# Mutating a minibinder against a UspA domain protein

A tryptophan on a helix, near a strand whose backbone is open to pairing, marks the binding site on this target, a UspA domain-containing protein from seed plants (Spermatophyta). Every structure and binding outcome here is a prediction, with no measurement behind it.

Target sequence: MAASSSEKQVVVIGIDDSEQSTYALNWALDNFFPSPIFKLVLIHSRPTATSAVGFAGPAAEVLPIVDSDLRKIGARVLETAKQLCINKSVNDVTAEVVEGDPRNVLCDAVDKYRAAMLVVGSHGYGAIKRAVLGSVSDYCAHHAHCTVMIVKKPKIKH

Starting binder, 65 residues: MKIRRIAIELPNDRLSPEYLELLLRKLEEQRRRRPDVRHAVLVYNPNDEDDPEFRAFFEAFLRAQ

The two are predicted to dock like this:
Amino acid sequence: MAASSSEKQVVVIGIDDSEQSTYALNWALDNFFPSPIFKLVLIHSRPTATSAVGFAGPAAEVLPIVDSDLRKIGARVLETAKQLCINKSVNDVTAEVVEGDPRNVLCDAVDKYRAAMLVVGSHGYGAIKRAVLGSVSDYCAHHAHCTVMIVKKPKIKH
Amino acid sequence: MKIRRIAIELPNDRLSPEYLELLLRKLEEQRRRRPDVRHAVLVYNPNDEDDPEFRAFFEAFLRAQ
């Protein structure tokens, strides 16, 4: 019988195609592992085609093309993240792409996996350069049913 | 709902595994005792402390409700 996630402390990590997300994942891999008490769950929230287009009333024939592209991007994000885990000898990893708003997707994942911690980068999902806090990280700090760890990519680290 | 905000300096971008295990255990114990309290932890490199963008982010993190 496979060991359940309740035997280890689950860390959910939100991932996307940003430098901030990549830094946070690498940081978590380096700092939570090789400790044997942690289980890693990678969650990518894939936007809906409607939300990705961002203006009123796209032609119906455009939405399937956008949806196909978003699925390809999401698959690539997940595969890249899984490869980073393998490169750091972290092989027992659950990885999932979920369509929806990242704020809801990440909080739901925390509940689904009974996570002890949610790790996110400071910004992601098209964050505005001048935004002080990313909307996803701030939302998760208020709503996730576990500790939220926000990992800030240093400006001067090469 | 109350958010307790903790900022942790990482000069070399590293925490010891023992410190992380202890931190997690303490935070989980606090959650069991005070389920109305959430914790948000910011992990950052102190070399950024003089950067104006970082200062704005740091102040916003600490002041967020």

In the starting model, binder H39, V41 and V43, on the second strand, form backbone hydrogen bonds with target V148, I150 and K152. The binder's first helix and the loop before it cover target W27, N31, F32 and F38, while its second helix lies against target V132 and L133. Each round mutates the template, meaning the best design so far, and is compared with it.

Round 1. L42F, in the binder's second strand, is predicted to impair binding. Leucine rests against target I150, and phenylalanine reaches target K152 as well, while binder F57 loses its own contact with that lysine. The larger ring may simply compete with a neighbour for the same surface. The template keeps L42.

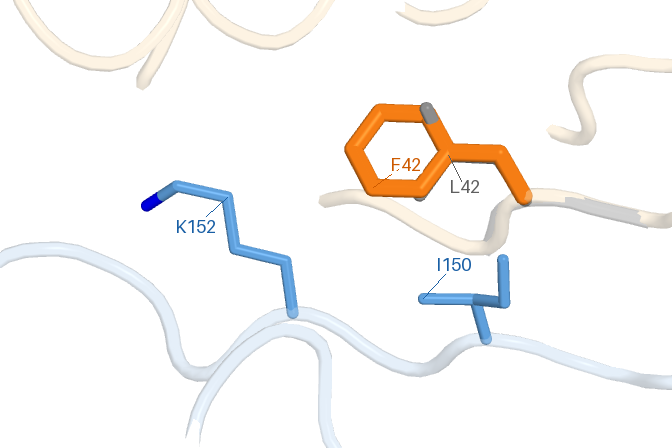
Binder mutation L42F beside target I150 and K152, with the old side chain in gray, the new one in orange and target residues in blue. The close-ups each come from a single predicted structure, whose polar contacts are dashed; some don't hold up in repeat predictions, and the text doesn't count them.

Round 2. With V43E in the second strand and N45I in the following loop, the design is a far poorer predicted binder. In the template, V43 lies against target W27 and M149, and N45 against target P154. The mutant cannot be placed reliably, so its contacts are unknown. A charge in that hydrophobic spot is a plausible cause, but neither mutation is tested alone. Both are dropped.

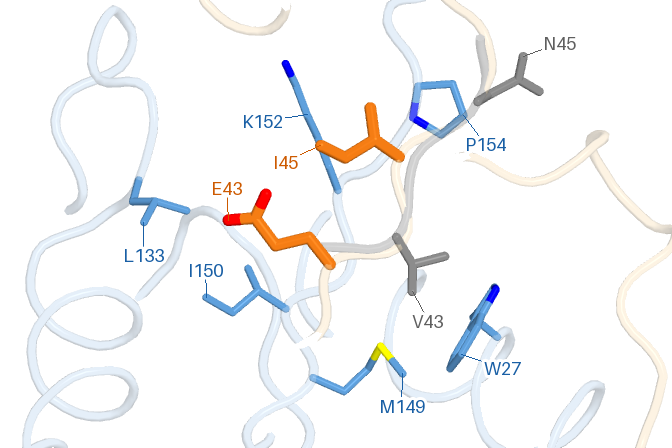
Binder mutations V43E and N45I, with target W27, L133, M149, I150, K152 and P154.

Round 3. L20V in the first helix and N47F in the loop after the second strand together come out behind in the prediction. Valine keeps leucine's contacts with target N31 and F32. Phenylalanine only grazes target I156 and H158, where asparagine has no steady partner. The ring probably gains little burial, but the contacts do not show which mutation causes the loss. Neither is kept.

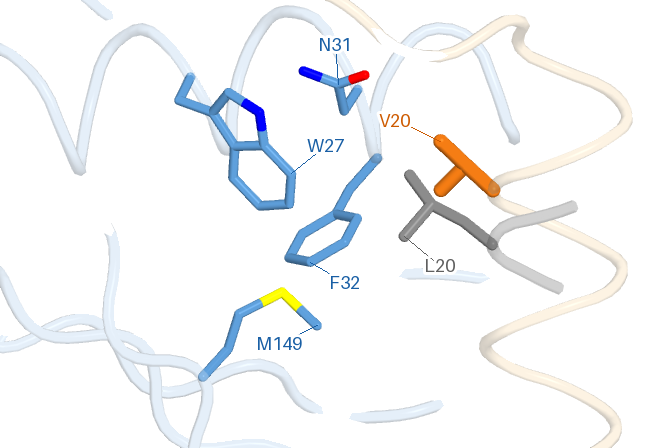
Binder mutation L20V, with target W27, N31, F32 and M149.

Round 4. The first-helix mutant P17L is predicted to bind more weakly. Proline just brushes target N31, whereas leucine leans on target S35, and the hydrogen bond from binder E21 to that serine disappears. Losing this bond, or proline's restraint on the backbone, may outweigh the new contact. P17 stays.

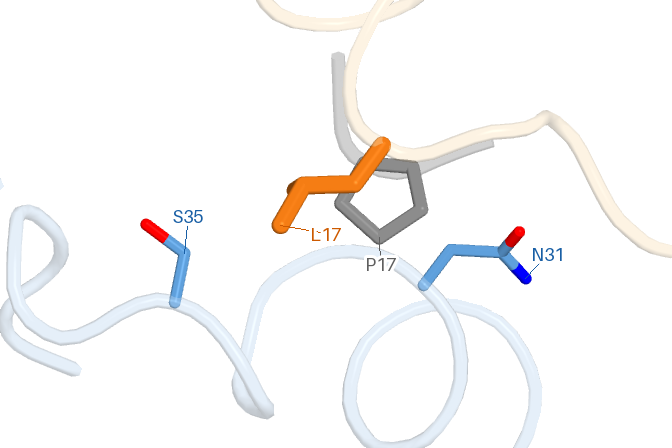
Binder mutation P17L, with target N31 and S35.

Round 5. I3S, in the first strand, makes a poorer predicted binder. Isoleucine sits against target H142, but the small, polar serine finds no lasting contact. The binder shifts, and its D13 and L15 lose their hold on target W27. This suggests that I3 helps set the position of the whole binder, and the template retains it.

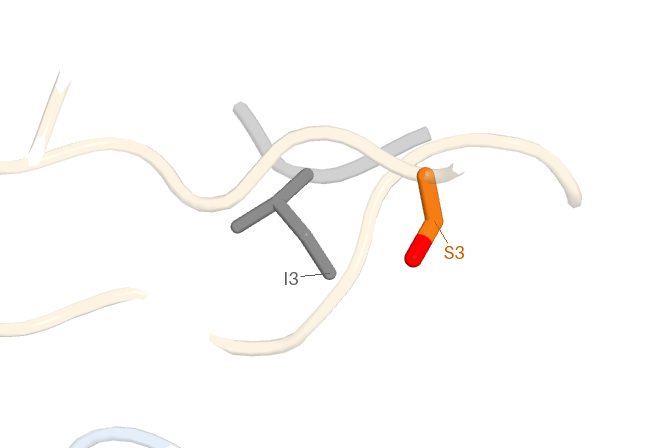
Binder mutation I3S, with the old binder laid onto the new pose and no target residue near enough to draw.

Round 6. V41I, in the second strand, is predicted to improve binding. Isoleucine preserves valine's backbone hydrogen bonds to target V148 and I150 and its contact with M149, and also reaches target T147. Elsewhere, binder R5 gains a hydrogen bond to target H142. The extra methyl group seems to fill spare room while keeping the beta-branched shape that suits a strand. This design becomes the template.

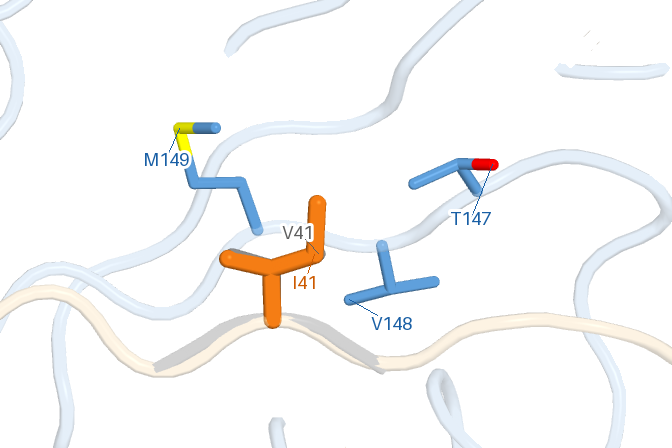
Binder mutation V41I, with target T147, V148 and M149.

Round 7. Combining E28I in the first helix with F57R in the second gives a design predicted to bind far worse. Isoleucine meets target Q9 and A116, where glutamate has no steady contact. Phenylalanine at 57 spans target S122, H123, V132, L133 and K152, of which arginine keeps only V132. The binder moves, and its L10 leaves target W27. That rearrangement may account for the loss, though it cannot be assigned to either mutation. The template is unchanged.

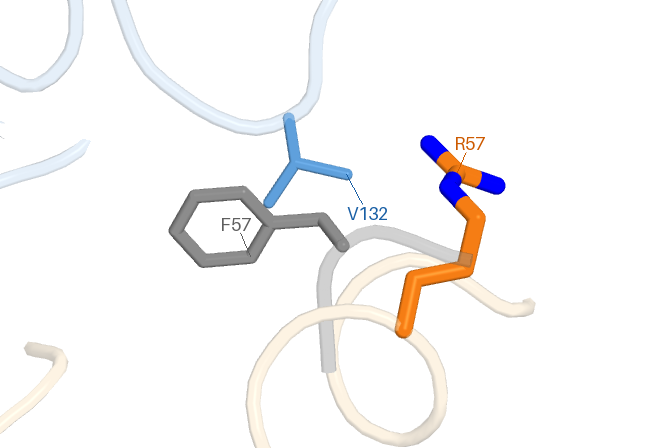
Binder mutation F57R beside target V132, with the old binder laid onto the new pose.

Round 8. The loop mutation N47E leaves predicted binding about the same. Asparagine skims target I156 and H158, and glutamate skims only H158. Contacts elsewhere are both gained and lost. Position 47 appears too peripheral for the added charge to matter, and the template keeps asparagine.

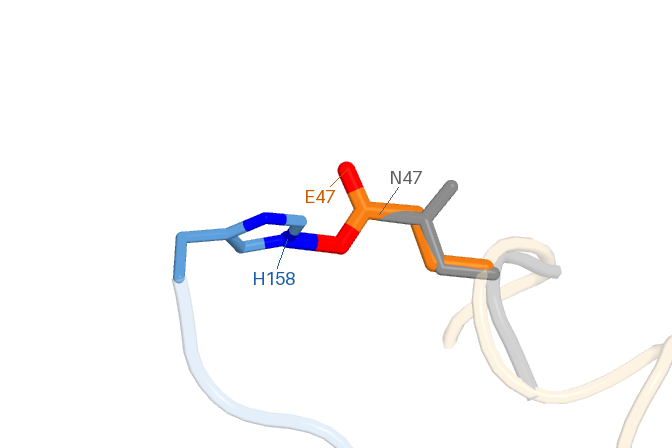
Binder mutation N47E, with target H158.

Round 9. P17M and L24W, both in the first helix, come out about level with the template in the prediction. Methionine reaches target P34 and S35, where proline has no steady contact. Tryptophan keeps leucine's contact with target F38 and adds Q9, A116 and M117, while binder A60 loses target V132. The wider coverage brings no net gain, and opposing effects of the mutations cannot be ruled out. Neither is carried forward.

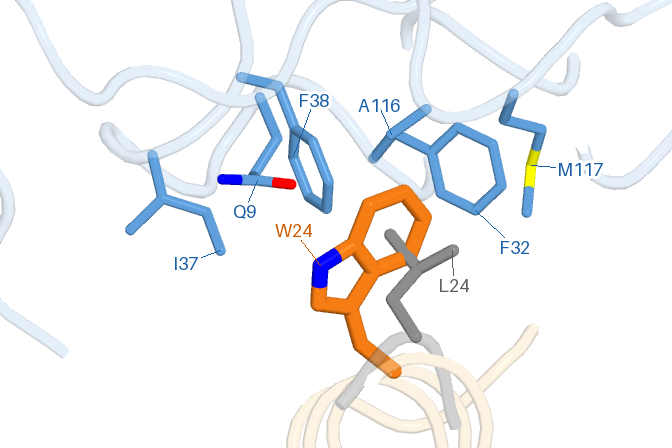
Binder mutation L24W, with target Q9, F32, I37, F38, A116 and M117.

Round 10. D51Q, in the loop before the second helix, is predicted to impair binding. Aspartate forms a salt bridge with target K155, whereas neutral glutamine makes no stable contact. Binder D48 gains a salt bridge to target K152 but loses contacts with target K155 and I156. Negative charge appears to suit this lysine-rich stretch of the target, and D51 stays.

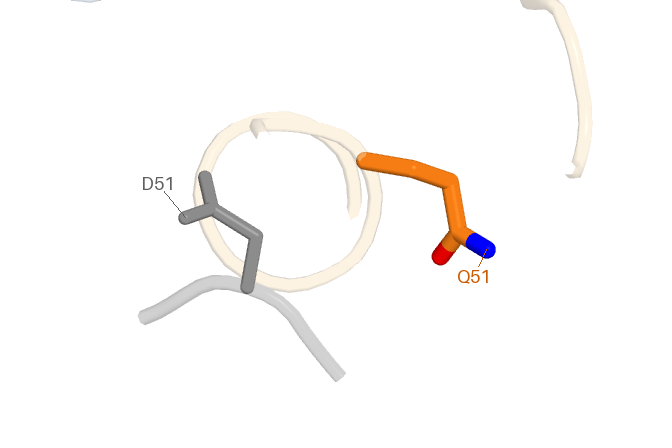
Binder mutation D51Q, with the old binder laid onto the new pose and no target residue near enough to draw.

Round 11. With N45Y in the loop after the second strand and F57R in the second helix, the design is predicted to bind more tightly. Tyrosine keeps asparagine's contact with target P154 and extends to H158. Arginine trades phenylalanine's broad packing for a hydrogen bond to the backbone of target R130, despite the like charge nearby. The binder resettles, bringing its L15 and P17 against target F32. Tyrosine's reach or the new seating may explain the gain, but F57R also appears in the losing pair of round 7, and neither mutation is isolated. Both join V41I in the template.

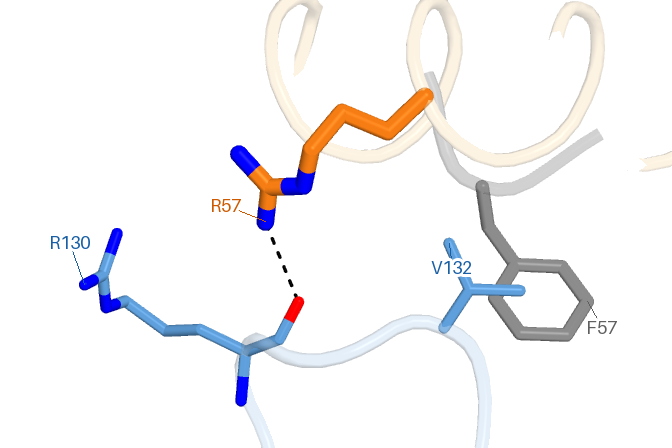
Binder mutation F57R beside target R130 and V132, with the old binder laid onto the new pose.

Round 12. L15I, in the loop before the first helix, comes out behind in the prediction. Leucine touches target W27 and F32, while isoleucine touches W27 and N31. Binder L20 also comes away from target F38, M117 and M149. Branching closer to the backbone apparently fits this aromatic patch less well, even at equal size. L15 is retained.

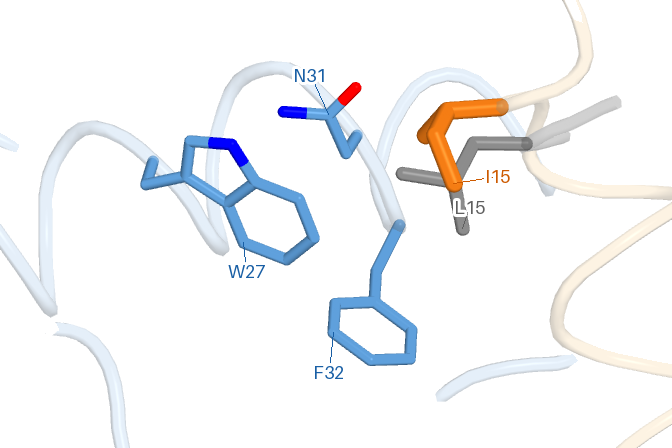
Binder mutation L15I, with target W27, N31 and F32.

Round 13. L27A, in the first helix, makes little difference to predicted binding. Leucine rests on target T147, which alanine hardly reaches, and binder R38 loses its packing against target H142 and H143. The leucine may be dispensable because binder L24 and I41 also cover T147. The template stays as it is.

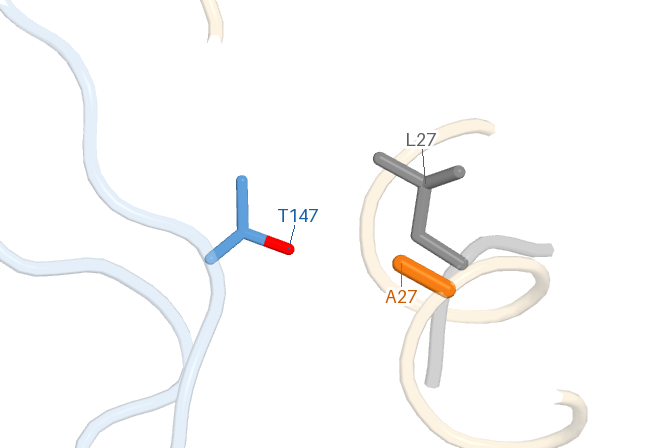
Binder mutation L27A, with target T147.

Round 14. The first-helix pair P17V and R31T is predicted to impair binding severely. In this template, proline nestles against target F32, S35 and F38, whereas valine meets N31, P34 and S35. Threonine loses arginine's contact with target C146. The binder shifts, parting its I3 from target H142 and its L10 from target W27. Withdrawal from the aromatic residues is a likely cost, though each mutation's share is unknown. Both are discarded.

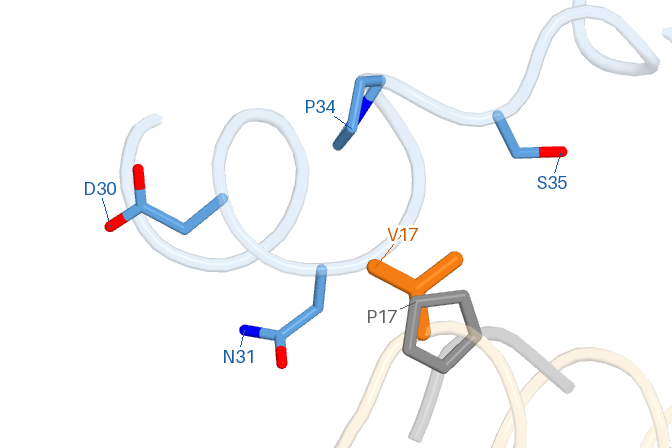
Binder mutation P17V beside target D30, N31, P34 and S35, with the old binder laid onto the new pose.

Round 15. H39F in the second strand and A64G near the C terminus yield a much poorer predicted binder. Phenylalanine keeps histidine's backbone bond to target V148 and adds contact with T147, while position 64 has no steady target contact in either form. The binder is displaced, and its I3, L10 and L15 lose target H142, W27 and F32, respectively. Either the larger ring or glycine's flexibility could be responsible, as the local contacts do not explain the drop. Neither is kept.

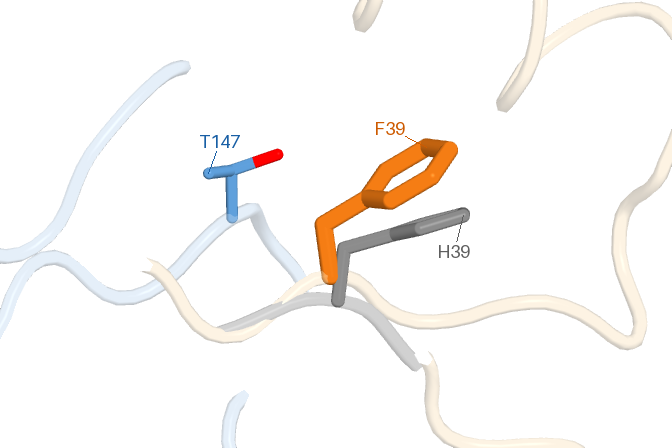
Binder mutation H39F, with target T147.

Round 16. The first-helix mutant L24F is predicted to bind worse. Leucine fits against target M117 and T147, while phenylalanine spreads over Q9, I37, F38, A116 and M117. The binder changes position, and its I3, L10 and L15 lose the same partners as in round 15. Like the tryptophan of round 9, the ring touches more of the target without an overall gain, here perhaps because accommodating it unseats other residues. L24 stays.

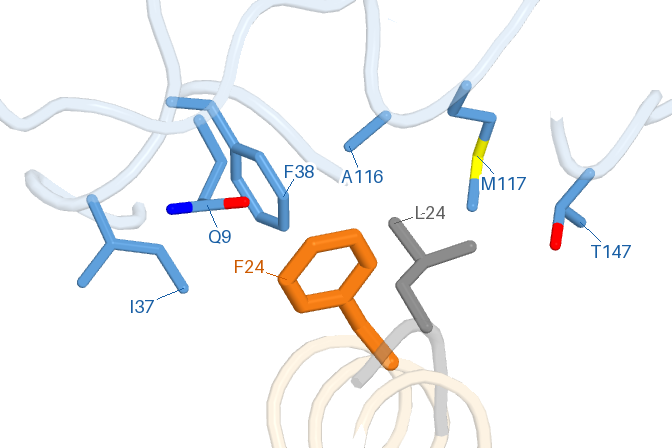
Binder mutation L24F, with target Q9, I37, F38, A116, M117 and T147.

Round 17. P17R, in the first helix, comes out far behind in the prediction. Arginine gives up proline's place against target F32, S35 and F38, instead touching P34 and hydrogen bonding to the backbone of target D30. As the binder moves, its L15 loses target F32 and its L20 loses target F38 and M117. A long, charged side chain seems a poor substitute for a compact ring at this hydrophobic patch. The template keeps proline.

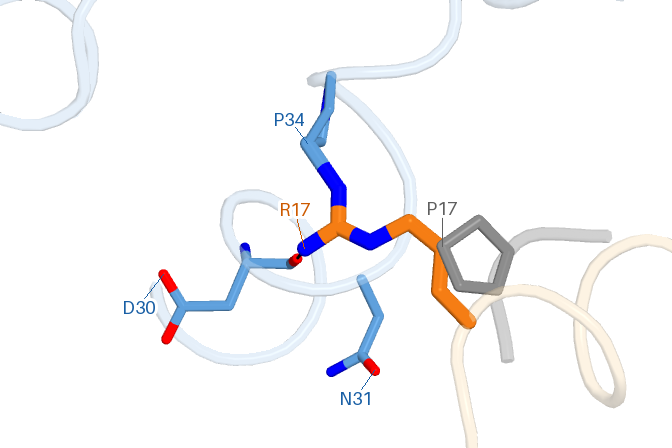
Binder mutation P17R beside target D30, N31 and P34, with the old binder laid onto the new pose.

The best design overall is the template from round 11, carrying V41I, N45Y and F57R. It is predicted to bind far better than the starting binder, and its interface is modelled with confidence.

Final binder: MKIRRIAIELPNDRLSPEYLELLLRKLEEQRRRRPDVRHAILVYYPNDEDDPEFRARFEAFLRAQ

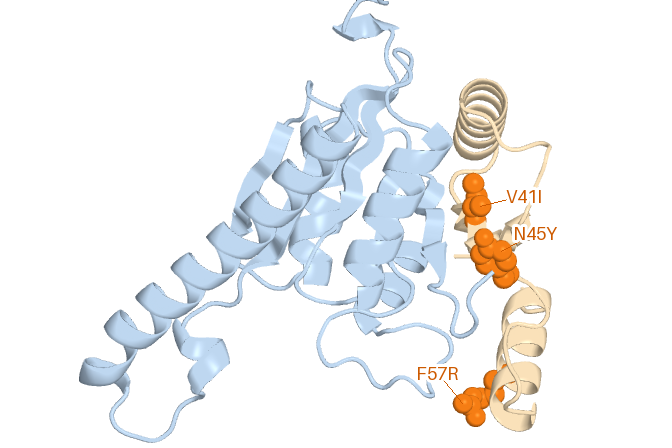
The whole final complex, with the target in pale blue, the binder in pale orange and the side chains of V41I, N45Y and F57R as orange spheres.

The predictions favor a binder that pairs a strand with target V148, I150 and K152, here through binder positions 39, 41 and 43. Beta-branched hydrophobic side chains suit the latter two: isoleucine at 41 covers target T147 and M149, and valine at 43 meets target W27, M149 and V151. Alongside, the target patch of W27, F32, F38 and M117 appears to prefer nonpolar side chains of modest size, supplied by binder L10, L15, P17, L20 and L24. No tested replacement of P17 comes out ahead, alone or in a pair.

At the edges, the models favor a hydrophobic residue at binder position 3 against target H142, and an acidic loop facing target K152 and K155, where binder D48 and E49 form the final salt bridges. Binder Y45 and R57 are supported only as a pair, while alanine at 27 and glutamate at 47 are tolerated. The predictions argue against neutralizing binder D51, putting charge at 17 or probably at 43, and replacing leucine with phenylalanine at 24 or 42. Added local contact is worth little to predicted binding when it draws the rest of the binder off the target's hydrophobic patch.